Mutations in a nanobody designed against an Actinomyces RelE/ParE family toxin

The target is a RelE/ParE family toxin from a type II toxin-antitoxin system of Actinomyces. The site is a mostly helical surface, with some strand, that mixes hydrophobic and acidic residues.

Target sequence: MSAEIVYSTDALVDLDEAWDFTVETSGDPDLAFQQVDALLEAVEGTRSYPLAGSRLDVVVGTPTDSRYVVAGRLLAVYSIEEHFIRVDRIFDTRQDWVSVLVRRG

Starting binder, a 123-residue nanobody (VHH): EVQLVESGGGLVQPGGSLRLSCAASGFDFEYYFMSWVRQAPGKGLEWIGRIYFRGKTTYNPSLKSLVTISRDNSKNTLYLQMNSLRAEDTATYYCARDSYSGSYPGVSGLDYWGQGTTVTVSS

Co-folded model of the target and the binder:
Amino acid sequence: MSAEIVYSTDALVDLDEAWDFTVETSGDPDLAFQQVDALLEAVEGTRSYPLAGSRLDVVVGTPTDSRYVVAGRLLAVYSIEEHFIRVDRIFDTRQDWVSVLVRRG
Amino acid sequence: EVQLVESGGGLVQPGGSLRLSCAASGFDFEYYFMSWVRQAPGKGLEWIGRIYFRGKTTYNPSLKSLVTISRDNSKNTLYLQMNSLRAEDTATYYCARDSYSGSYPGVSGLDYWGQGTTVTVSS
């Protein structure tokens, strides 16, 4: 059985905000569900292939074992633990998400 | 451990309404998607819909006009409101914890199930 996937509180809030933003800007809740479902599918893929995501340390320039996956306009930053995968944050690819991560620590 | 207990089933006349509840325990309810699934006598499983962490929902298109899923994270409870019921809606209704392991919403990602509650729509 592959690793369990757990979403952090921050990631849950991030996801909800991305959904709301898409509905507000596009007027299309089906688009919002499609974008969210695509991201969730990409995250689910890490259950079988945890190392398939891109390395976060290459992008942020500081030591971290975290990775990220991209699906369309969304990406998820995740950490690999011994028995589970934790989704730490979800960002829109068009925002300066790298600066958000570096500034916070 | 993980437990899901459905309630609210029973006999209802065609055109009637019914609200099902699912009490969850043994896990951090607010951090999981949840789904409702039904099975008519002698038929296969039919996924009804999924509710995301904070209340966003997606539904089986064939059932979208008949159902509303909601959740109360403070009470660890999932709900299914059904309206304009027909004889073909007679089924056992299950709540299930949704781990999302498929390429789209459906039954393949449901890892824990309740015992089910039976709804009978009959005149």
């Amino acid at each position: 059985m592959s690793a369990e996937i757990v979403y952090s509180t921050d990631a849950l809030v991030d996801l909800d905000e991305a959904w709301d933003f898409t509905v507000e800007t596009s007027g299309d809740p089906d688009l919002a569900f499609q974008q969210v479902d695509a991201l969730l599918e990409a995250v689910e893929g890490t259950r079988s292939y945890p190392l398939a995501g891109s390395r976060l340390d290459v992008v942020v320039g500081t030591p971290t074992d975290s990775r990220y996956v991209v699906a369309g306009r969304l990406l998820a930053v995740y950490s690999i633990e011994e028995h589970f995968i934790r989704v730490d944050r979800i960002f829109d690819t068009r925002q300066d998400w790298v600066s958000v991560l570096v500034r916070r620590g | 451990e993980v437990q899901l207990v459905e309630s609210g089933g029973g006999l209802v006349q065609p055109g009637g309404s019914l609200r099902l509840s699912c009490a969850a325990s043994g896990f951090d309810f607010e951090y999981y998607f949840m789904s409702w699934v039904r099975q008519a006598p002698g038929k296969g499983l039919e996924w009804i819909g999924r509710i995301y962490f904070r209340g966003k929902t997606t539904y089986n298109p064939s059932l979208k006009s008949l159902v509303t899923i909601s959740r109360d994270n403070s009470k660890n409870t999932l709900y299914l409101q059904m309206n304009s019921l027909r004889a073909e809606d007679t089924a056992t209704y299950y709540c299930a914890r949704d781990s999302y392991s498929g390429s789209y919403p459906g039954v393949s990602g449901l890892d824990y199930w309740g015992q089910g509650t039976t709804v009978t729509v009959s005149s």

Numbering runs sequentially along each chain and follows no antibody scheme. All structures and binding outcomes here are predictions, with no measurements behind them. Each variant adds one mutation to the working design, meaning the best so far, and is compared with it.

1. The starting binder has no reliable pose, so the contacts of its CDR1 residue Phe33 are unknown. How would you describe the impact of Phe33Tyr on binding? Result: Negative, by prediction. The pose remains uncertain, so contacts cannot explain the cost of the added hydroxyl.

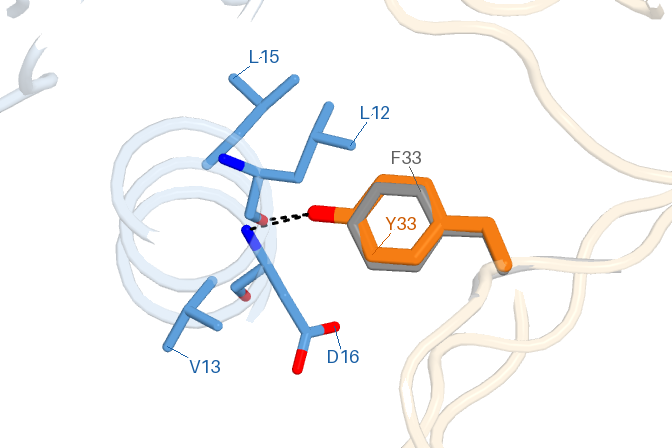
Phe33Tyr near target Leu12, Val13, Leu15 and Asp16 (blue), with the old side chain gray, the new one orange and the old binder laid onto the new pose. Only one of the repeated predictions is pictured each time, with dashes for its possible hydrogen bonds; the discussion ignores those that don't recur across predictions.

2. Binder Thr57, in CDR2, likewise has no known partners. Is the Thr57Ala variant expected to keep, gain or lose binding? Result: It is expected to gain binding and becomes the working design. A credible pose emerges, yet Ala57 makes no lasting target contact. The benefit may be indirect, perhaps through loop shape.

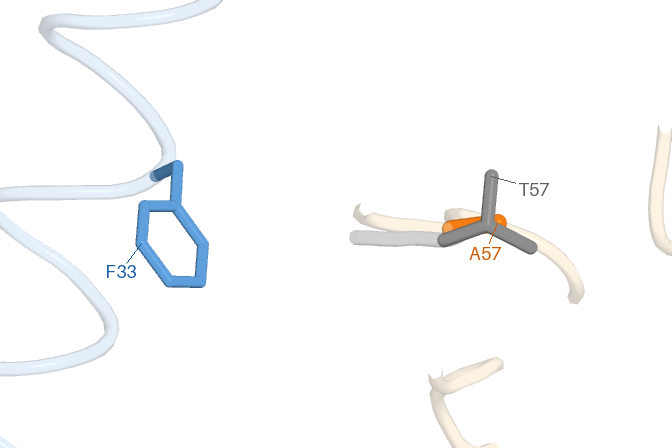
Thr57Ala, shown with target Phe33.

3. In CDR2, binder Lys56 forms salt bridges with target Asp16 and Asp20 and rests against Trp19. If the binder carried Lys56Phe, would binding get stronger? Result: No, it is predicted to weaken greatly. The pose becomes unreliable, plausibly because a neutral ring cannot pair with either carboxylate.

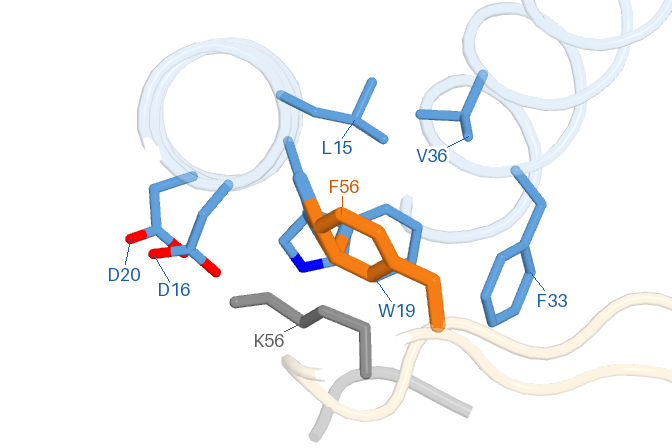
Lys56Phe, with target Asp16, Trp19 and Asp20 among the residues drawn.

4. Binder Phe33 now lies against target Leu40. Is Phe33Leu a favourable change for binding? Result: Yes, it is predicted to be favourable and is carried forward. Leu33 still meets Leu40, while binder Tyr31 gains contact with target Val6, binder Phe53 reaches target Leu40, and binder Arg50 forms a salt bridge with target Asp37. The smaller hydrophobic side chain may let its neighbours settle closer.

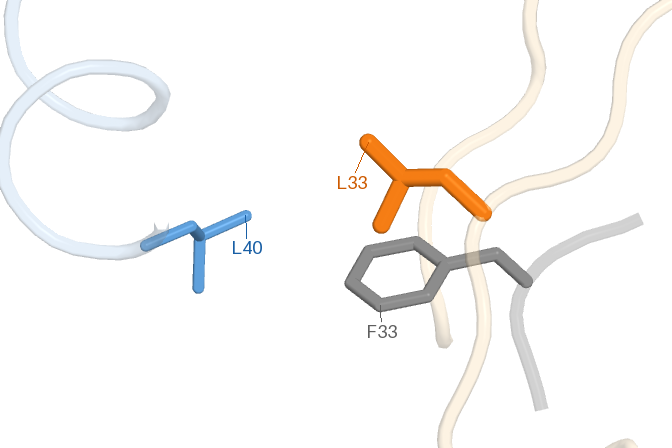
Phe33Leu beside target Leu40.

5. In this working design, binder Lys56 touches target Trp19 and Phe33 and pairs with Asp20. How would binding shift if the binder took on Lys56Trp? Result: Modelled binding weakens sharply. No dependable pose remains. Even with aromatic neighbours, a bulky indole apparently cannot replace a flexible, positively charged chain.

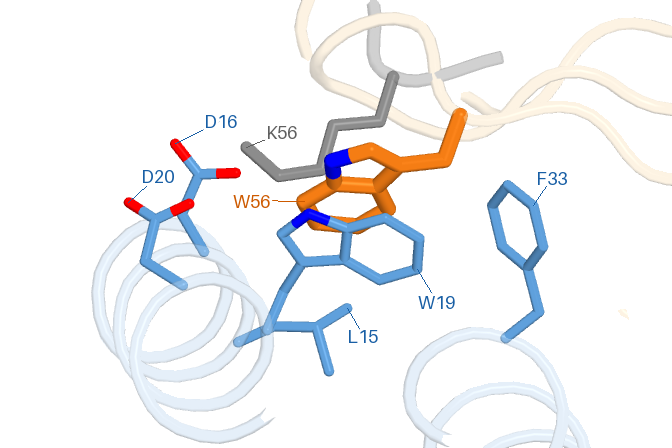
Lys56Trp near target Asp16, Trp19, Asp20 and Phe33.

6. Binder Arg50, in CDR2, makes a salt bridge with target Asp37. Would you estimate that Arg50Phe improves, impairs or maintains binding? Result: It severely impairs predicted binding. The binder can no longer be placed with confidence, which suggests that Asp37 needs a charged partner here more than a hydrophobic ring.

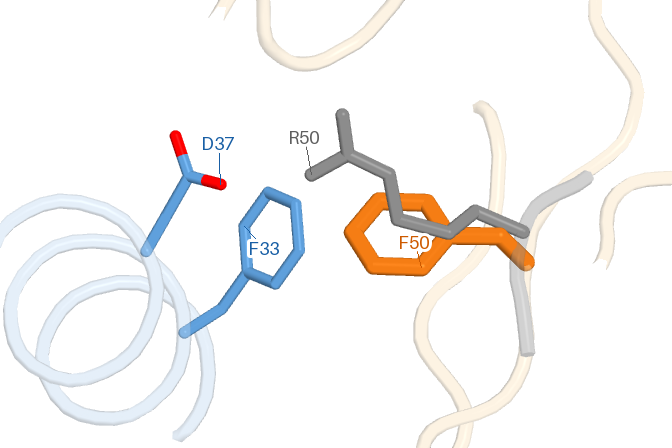
Arg50Phe with target Phe33 and Asp37.

7. Binder Thr58, in CDR2, sits against target Phe33. What impact does Thr58Gln have on binding? Result: The predicted impact is positive, and Gln58 joins the working design. It touches the same ring and adds no new partner, so the contacts leave the gain unexplained.

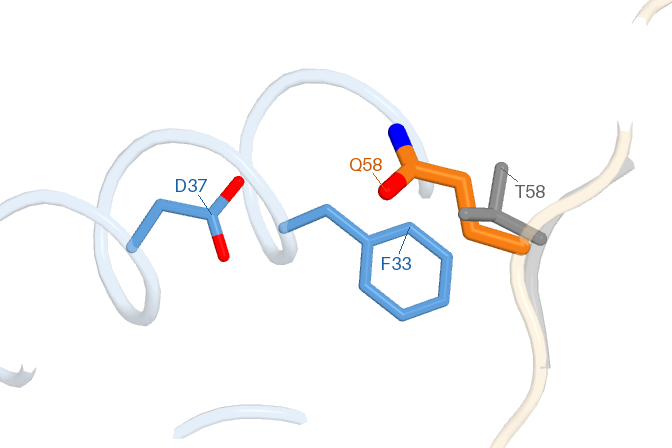
Thr58Gln near target Phe33 and Asp37.

8. Binder Tyr32, in CDR1, only grazes target Glu4 and Arg47. Should the Tyr32Thr variant keep, gain or lose binding? Result: It is expected to keep about the same binding, and Tyr32 stays. Thr32 has no stable target contact, and binder Asp28 comes near the like-charged target Glu4. The ring seems to contribute little in this design.

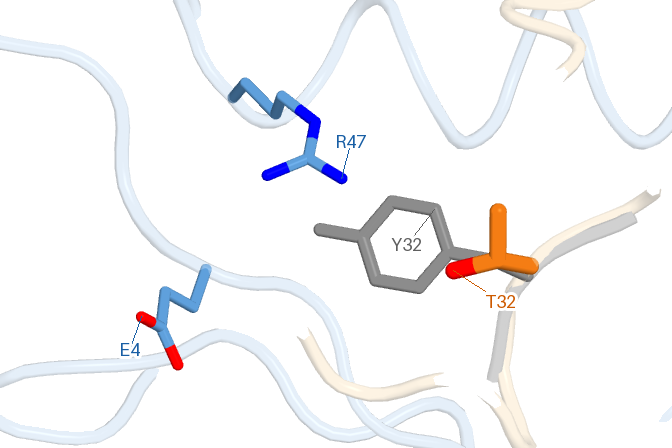
Tyr32Thr with target Glu4 and Arg47.

9. Binder Gln58 leans on target Phe33. Would Gln58Leu make binding stronger? Result: No, computed binding stays about the same, so Gln58 remains. Leu58 keeps the ring contact, binder Tyr52 gains packing against target Asp37, and binder Lys56 adds a salt bridge to target Asp16. Since glutamine and leucine both extend farther than threonine, reach may matter more than polarity.

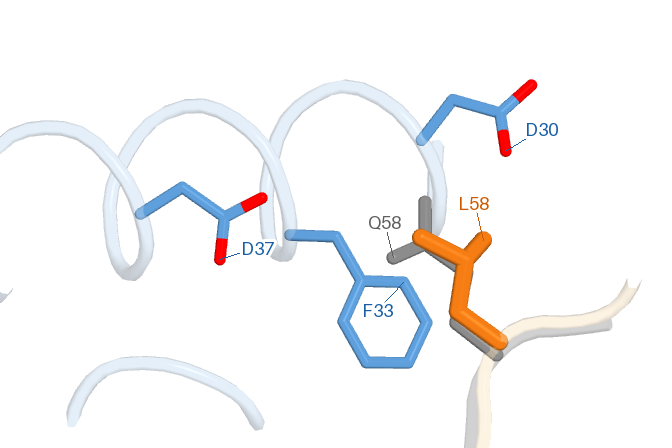
Gln58Leu near target Asp30, Phe33 and Asp37.

10. Binder Tyr104, in CDR3, has no consistent contact with the target. Could you say whether Tyr104Ile is favourable? Result: It is predicted to be neutral and is not adopted. Ile104 finds no regular partner either, which probably explains the tolerance.

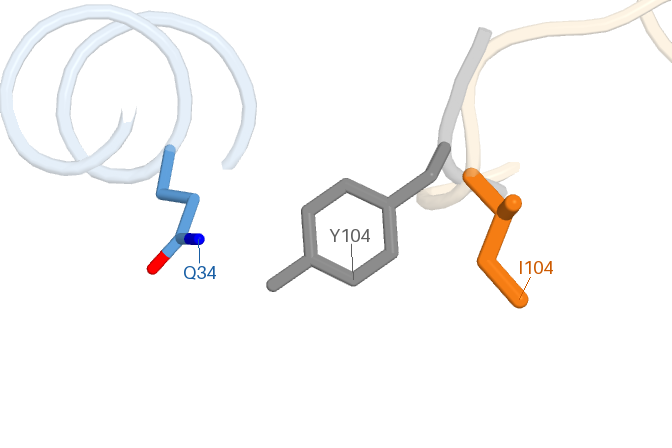
Tyr104Ile, shown with target Gln34.

11. Binder Tyr52, in CDR2, nestles against target Phe33, Val36 and Leu40 and hydrogen-bonds to Asp37. How would binding shift with Tyr52Arg? Result: It is predicted to weaken greatly. The pose is no longer well defined. Arginine could in principle pair with Asp37, but its charge probably suits the hydrophobic patch poorly.

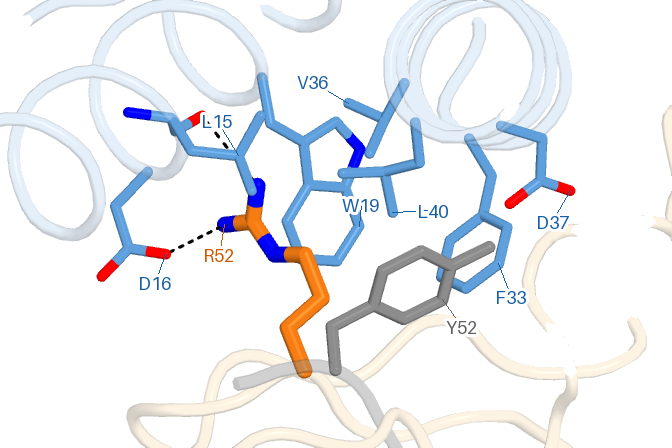
Tyr52Arg with target residues including Phe33, Val36, Asp37 and Leu40.

12. Binder Phe53, in CDR2, contacts target Tyr7, Leu12, Leu15 and Leu40. Does Phe53Leu improve, impair or maintain binding? Result: It impairs modelled binding. Leu53 retains only Tyr7 and Leu12, and binder Leu33 also loses target Leu40. Leucine is hydrophobic but appears too small to span this cluster.

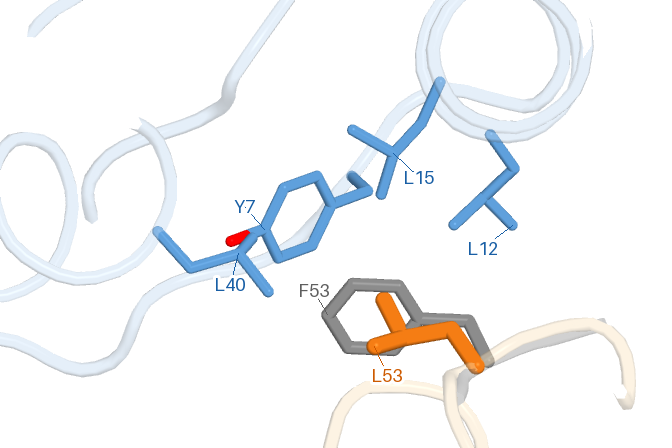
Phe53Leu among target Tyr7, Leu12, Leu15 and Leu40.

13. Binder Arg54, in CDR2, lies along target Leu12 and Asp16, forming a salt bridge with the latter. How would you describe the effect of Arg54Ser? Result: Negative for predicted binding. Ser54 hydrogen-bonds to Asp16, and binder Lys56 picks up a salt bridge to it. Together these apparently fall short of arginine's charge and long aliphatic stem.

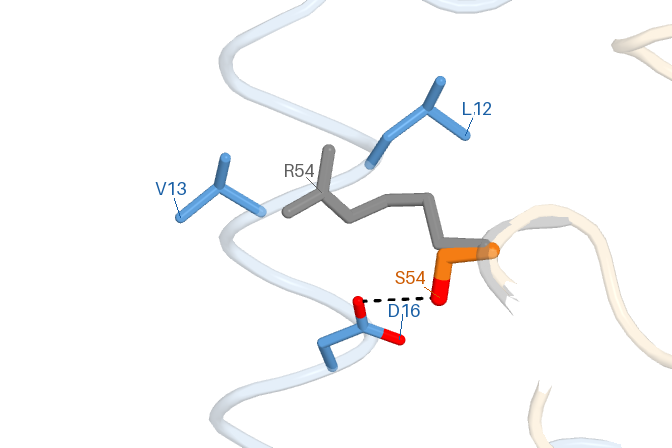
Arg54Ser near target Leu12, Val13 and Asp16.

14. Binder Tyr100, in CDR3, presses against target Asp37, Leu40 and Glu41 and hydrogen-bonds to the Asp37 backbone. Is Tyr100Gly expected to keep, gain or lose binding? Result: It is expected to keep roughly the same binding, and the working design is unchanged. Gly100 merely brushes Asp37, so the tyrosine's contacts seem to bring little net benefit.

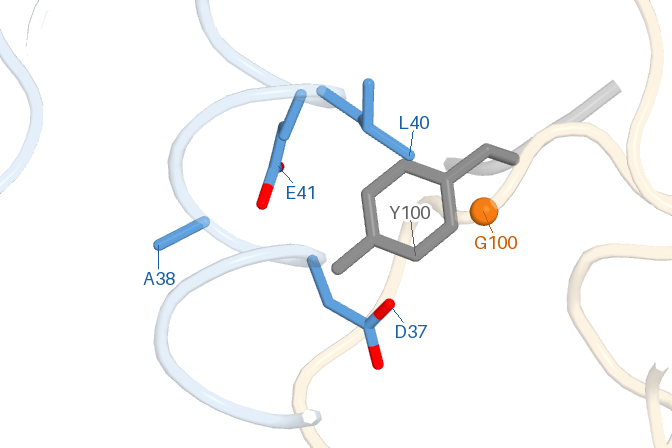
Tyr100Gly with target Asp37, Ala38, Leu40 and Glu41.

15. Binder Arg54 still touches target Leu12 and pairs with Asp16. If the binder carried Arg54His, would binding get stronger? Result: No, predicted binding is far weaker. His54 touches Asp16 without a salt bridge and misses Leu12, while binder Asp28 approaches target Glu4. Histidine, like serine, is shorter than arginine and largely uncharged, and repulsion between those two acids may add to the cost.

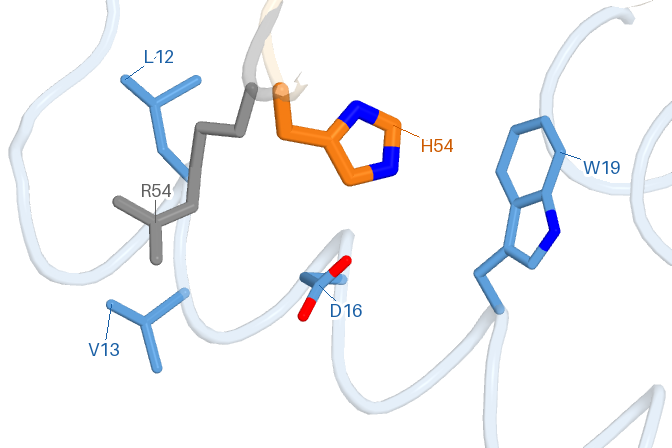
Arg54His near target Leu12, Val13, Asp16 and Trp19.

16. Binder Lys56 runs alongside target Asp16 and Trp19 and forms a salt bridge with Asp20. Is Lys56Asp a favourable change? Result: No, it is predicted to be highly unfavourable. As with both aromatic replacements, no trustworthy pose remains. The positive charge is again missing, and the new carboxylate probably repels the target's aspartates.

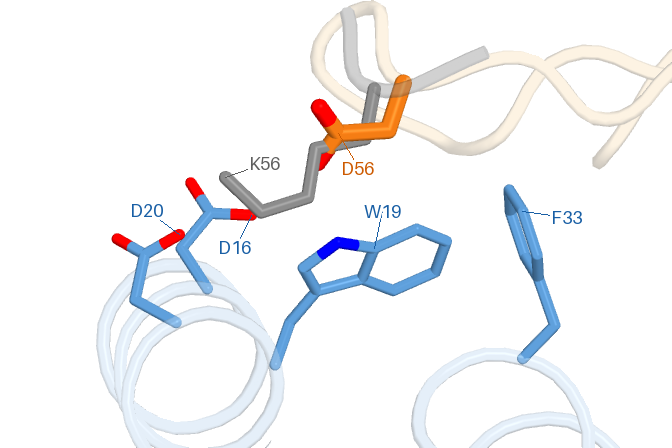
Lys56Asp with target Asp16, Trp19, Asp20 and Phe33.

17. Binder Tyr52 covers target Phe33, Val36 and Leu40 and shares a hydrogen bond with Asp37. How would binding shift if the binder took on Tyr52Ile? Result: Computed binding falls steeply. Ile52 keeps only target Phe33, and binder Leu33 loses target Leu40. Binder Tyr31 trades target Val6 and Tyr7 for Leu12 and a hydrogen bond to Thr9, while binder Lys56 gains a salt bridge with target Asp16. Taken with the arginine variant, this suggests that the site needs tyrosine's shape and perhaps its hydroxyl.

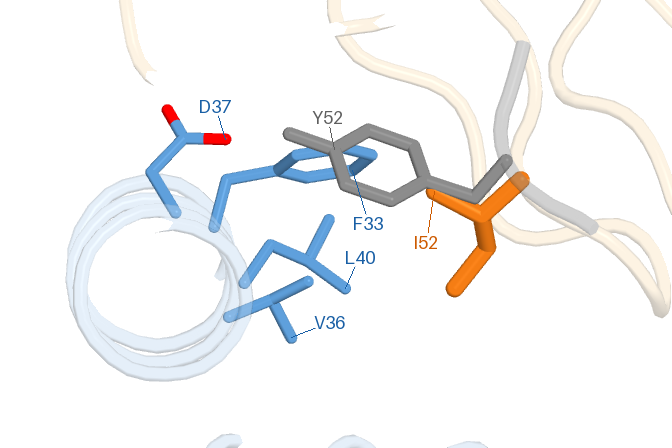
Tyr52Ile beside target Phe33, Val36, Asp37 and Leu40.

18. Binder Ser101, in CDR3, makes no persistent target contact. Would you estimate that Ser101Thr improves, impairs or maintains binding? Result: It maintains predicted binding and is not carried forward. Thr101 just skims target Glu41, probably too lightly for the extra methyl group to matter.

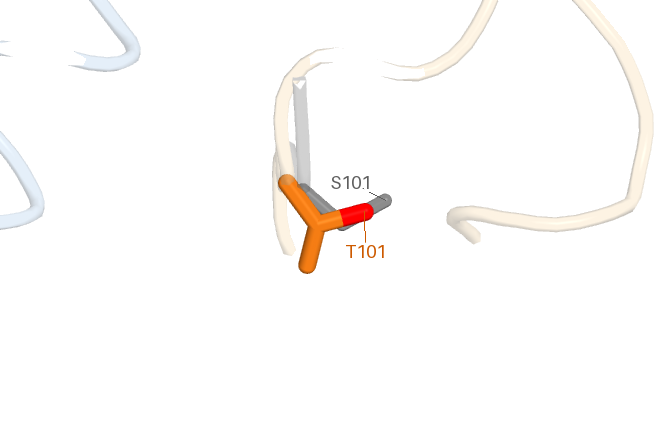
Ser101Thr, with no target residue near enough to draw.

19. Binder Tyr100 contacts target Asp37, Leu40 and Glu41, with a hydrogen bond to the Asp37 backbone. How would you describe the impact of Tyr100Pro? Result: Positive, by prediction, and Pro100 enters the working design. It loses the hydrogen bond and the Glu41 contact but still rests on Asp37 and Leu40. New hydrogen bonds link binder Tyr32 to target Arg47 and the backbone of binder Gly102 to target Glu41. Since flexible glycine only matches tyrosine, proline may help by holding CDR3 in a suitable shape.

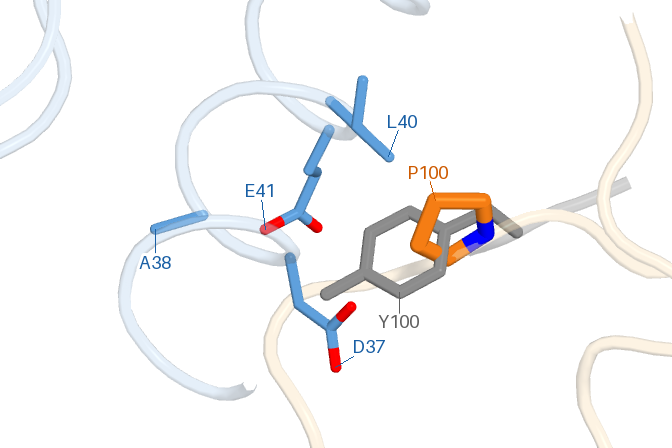
Tyr100Pro with target Asp37, Ala38, Leu40 and Glu41.

The best design overall carries Phe33Leu, Thr57Ala, Thr58Gln and Tyr100Pro. It is predicted to bind far better than the starting binder, and its interface is modelled with confidence.

Final sequence: EVQLVESGGGLVQPGGSLRLSCAASGFDFEYYLMSWVRQAPGKGLEWIGRIYFRGKAQYNPSLKSLVTISRDNSKNTLYLQMNSLRAEDTATYYCARDSPSGSYPGVSGLDYWGQGTTVTVSS

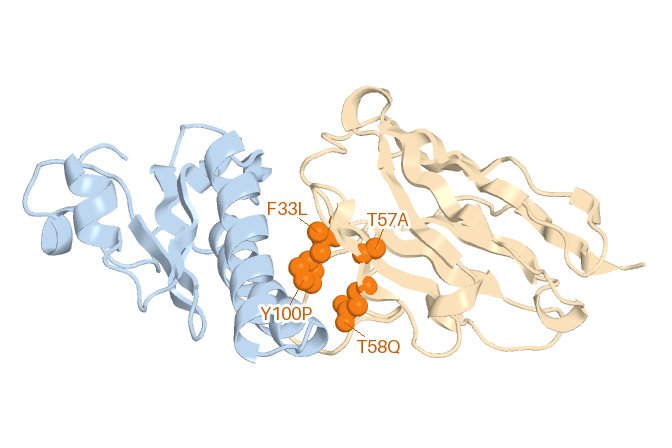
The whole final complex, with the target pale blue, the binder pale orange and side chains that differ from the start as orange spheres.

Against this target, the predictions favour an interface carried mainly by CDR2, with aromatic rings on the hydrophobic surface. Binder Tyr52 covers target Phe33, Val36 and Leu40 while hydrogen-bonding to Asp37, and binder Phe53 spans target Tyr7, Leu12, Leu15 and Leu40. Around these rings they favour long, positively charged side chains, with binder Arg50, Arg54 and Lys56 pairing with target Asp37, Asp16 and Asp20, respectively.

In the binder's supporting positions, the predictions prefer leucine over phenylalanine at 33, alanine over threonine at 57, glutamine or leucine at 58, and proline at 100. Some of these appear to work indirectly, by helping other residues meet the target. Binder positions 32, 101 and 104 tolerate the one replacement tried at each, although the test at 32 precedes the hydrogen bond to target Arg47.

The changes to avoid, judging by predicted binding, are removing the positive charge at binder position 50, 54 or 56, placing an acid at 56, replacing the rings at 52 and 53 with non-aromatic side chains, and putting tyrosine at 33.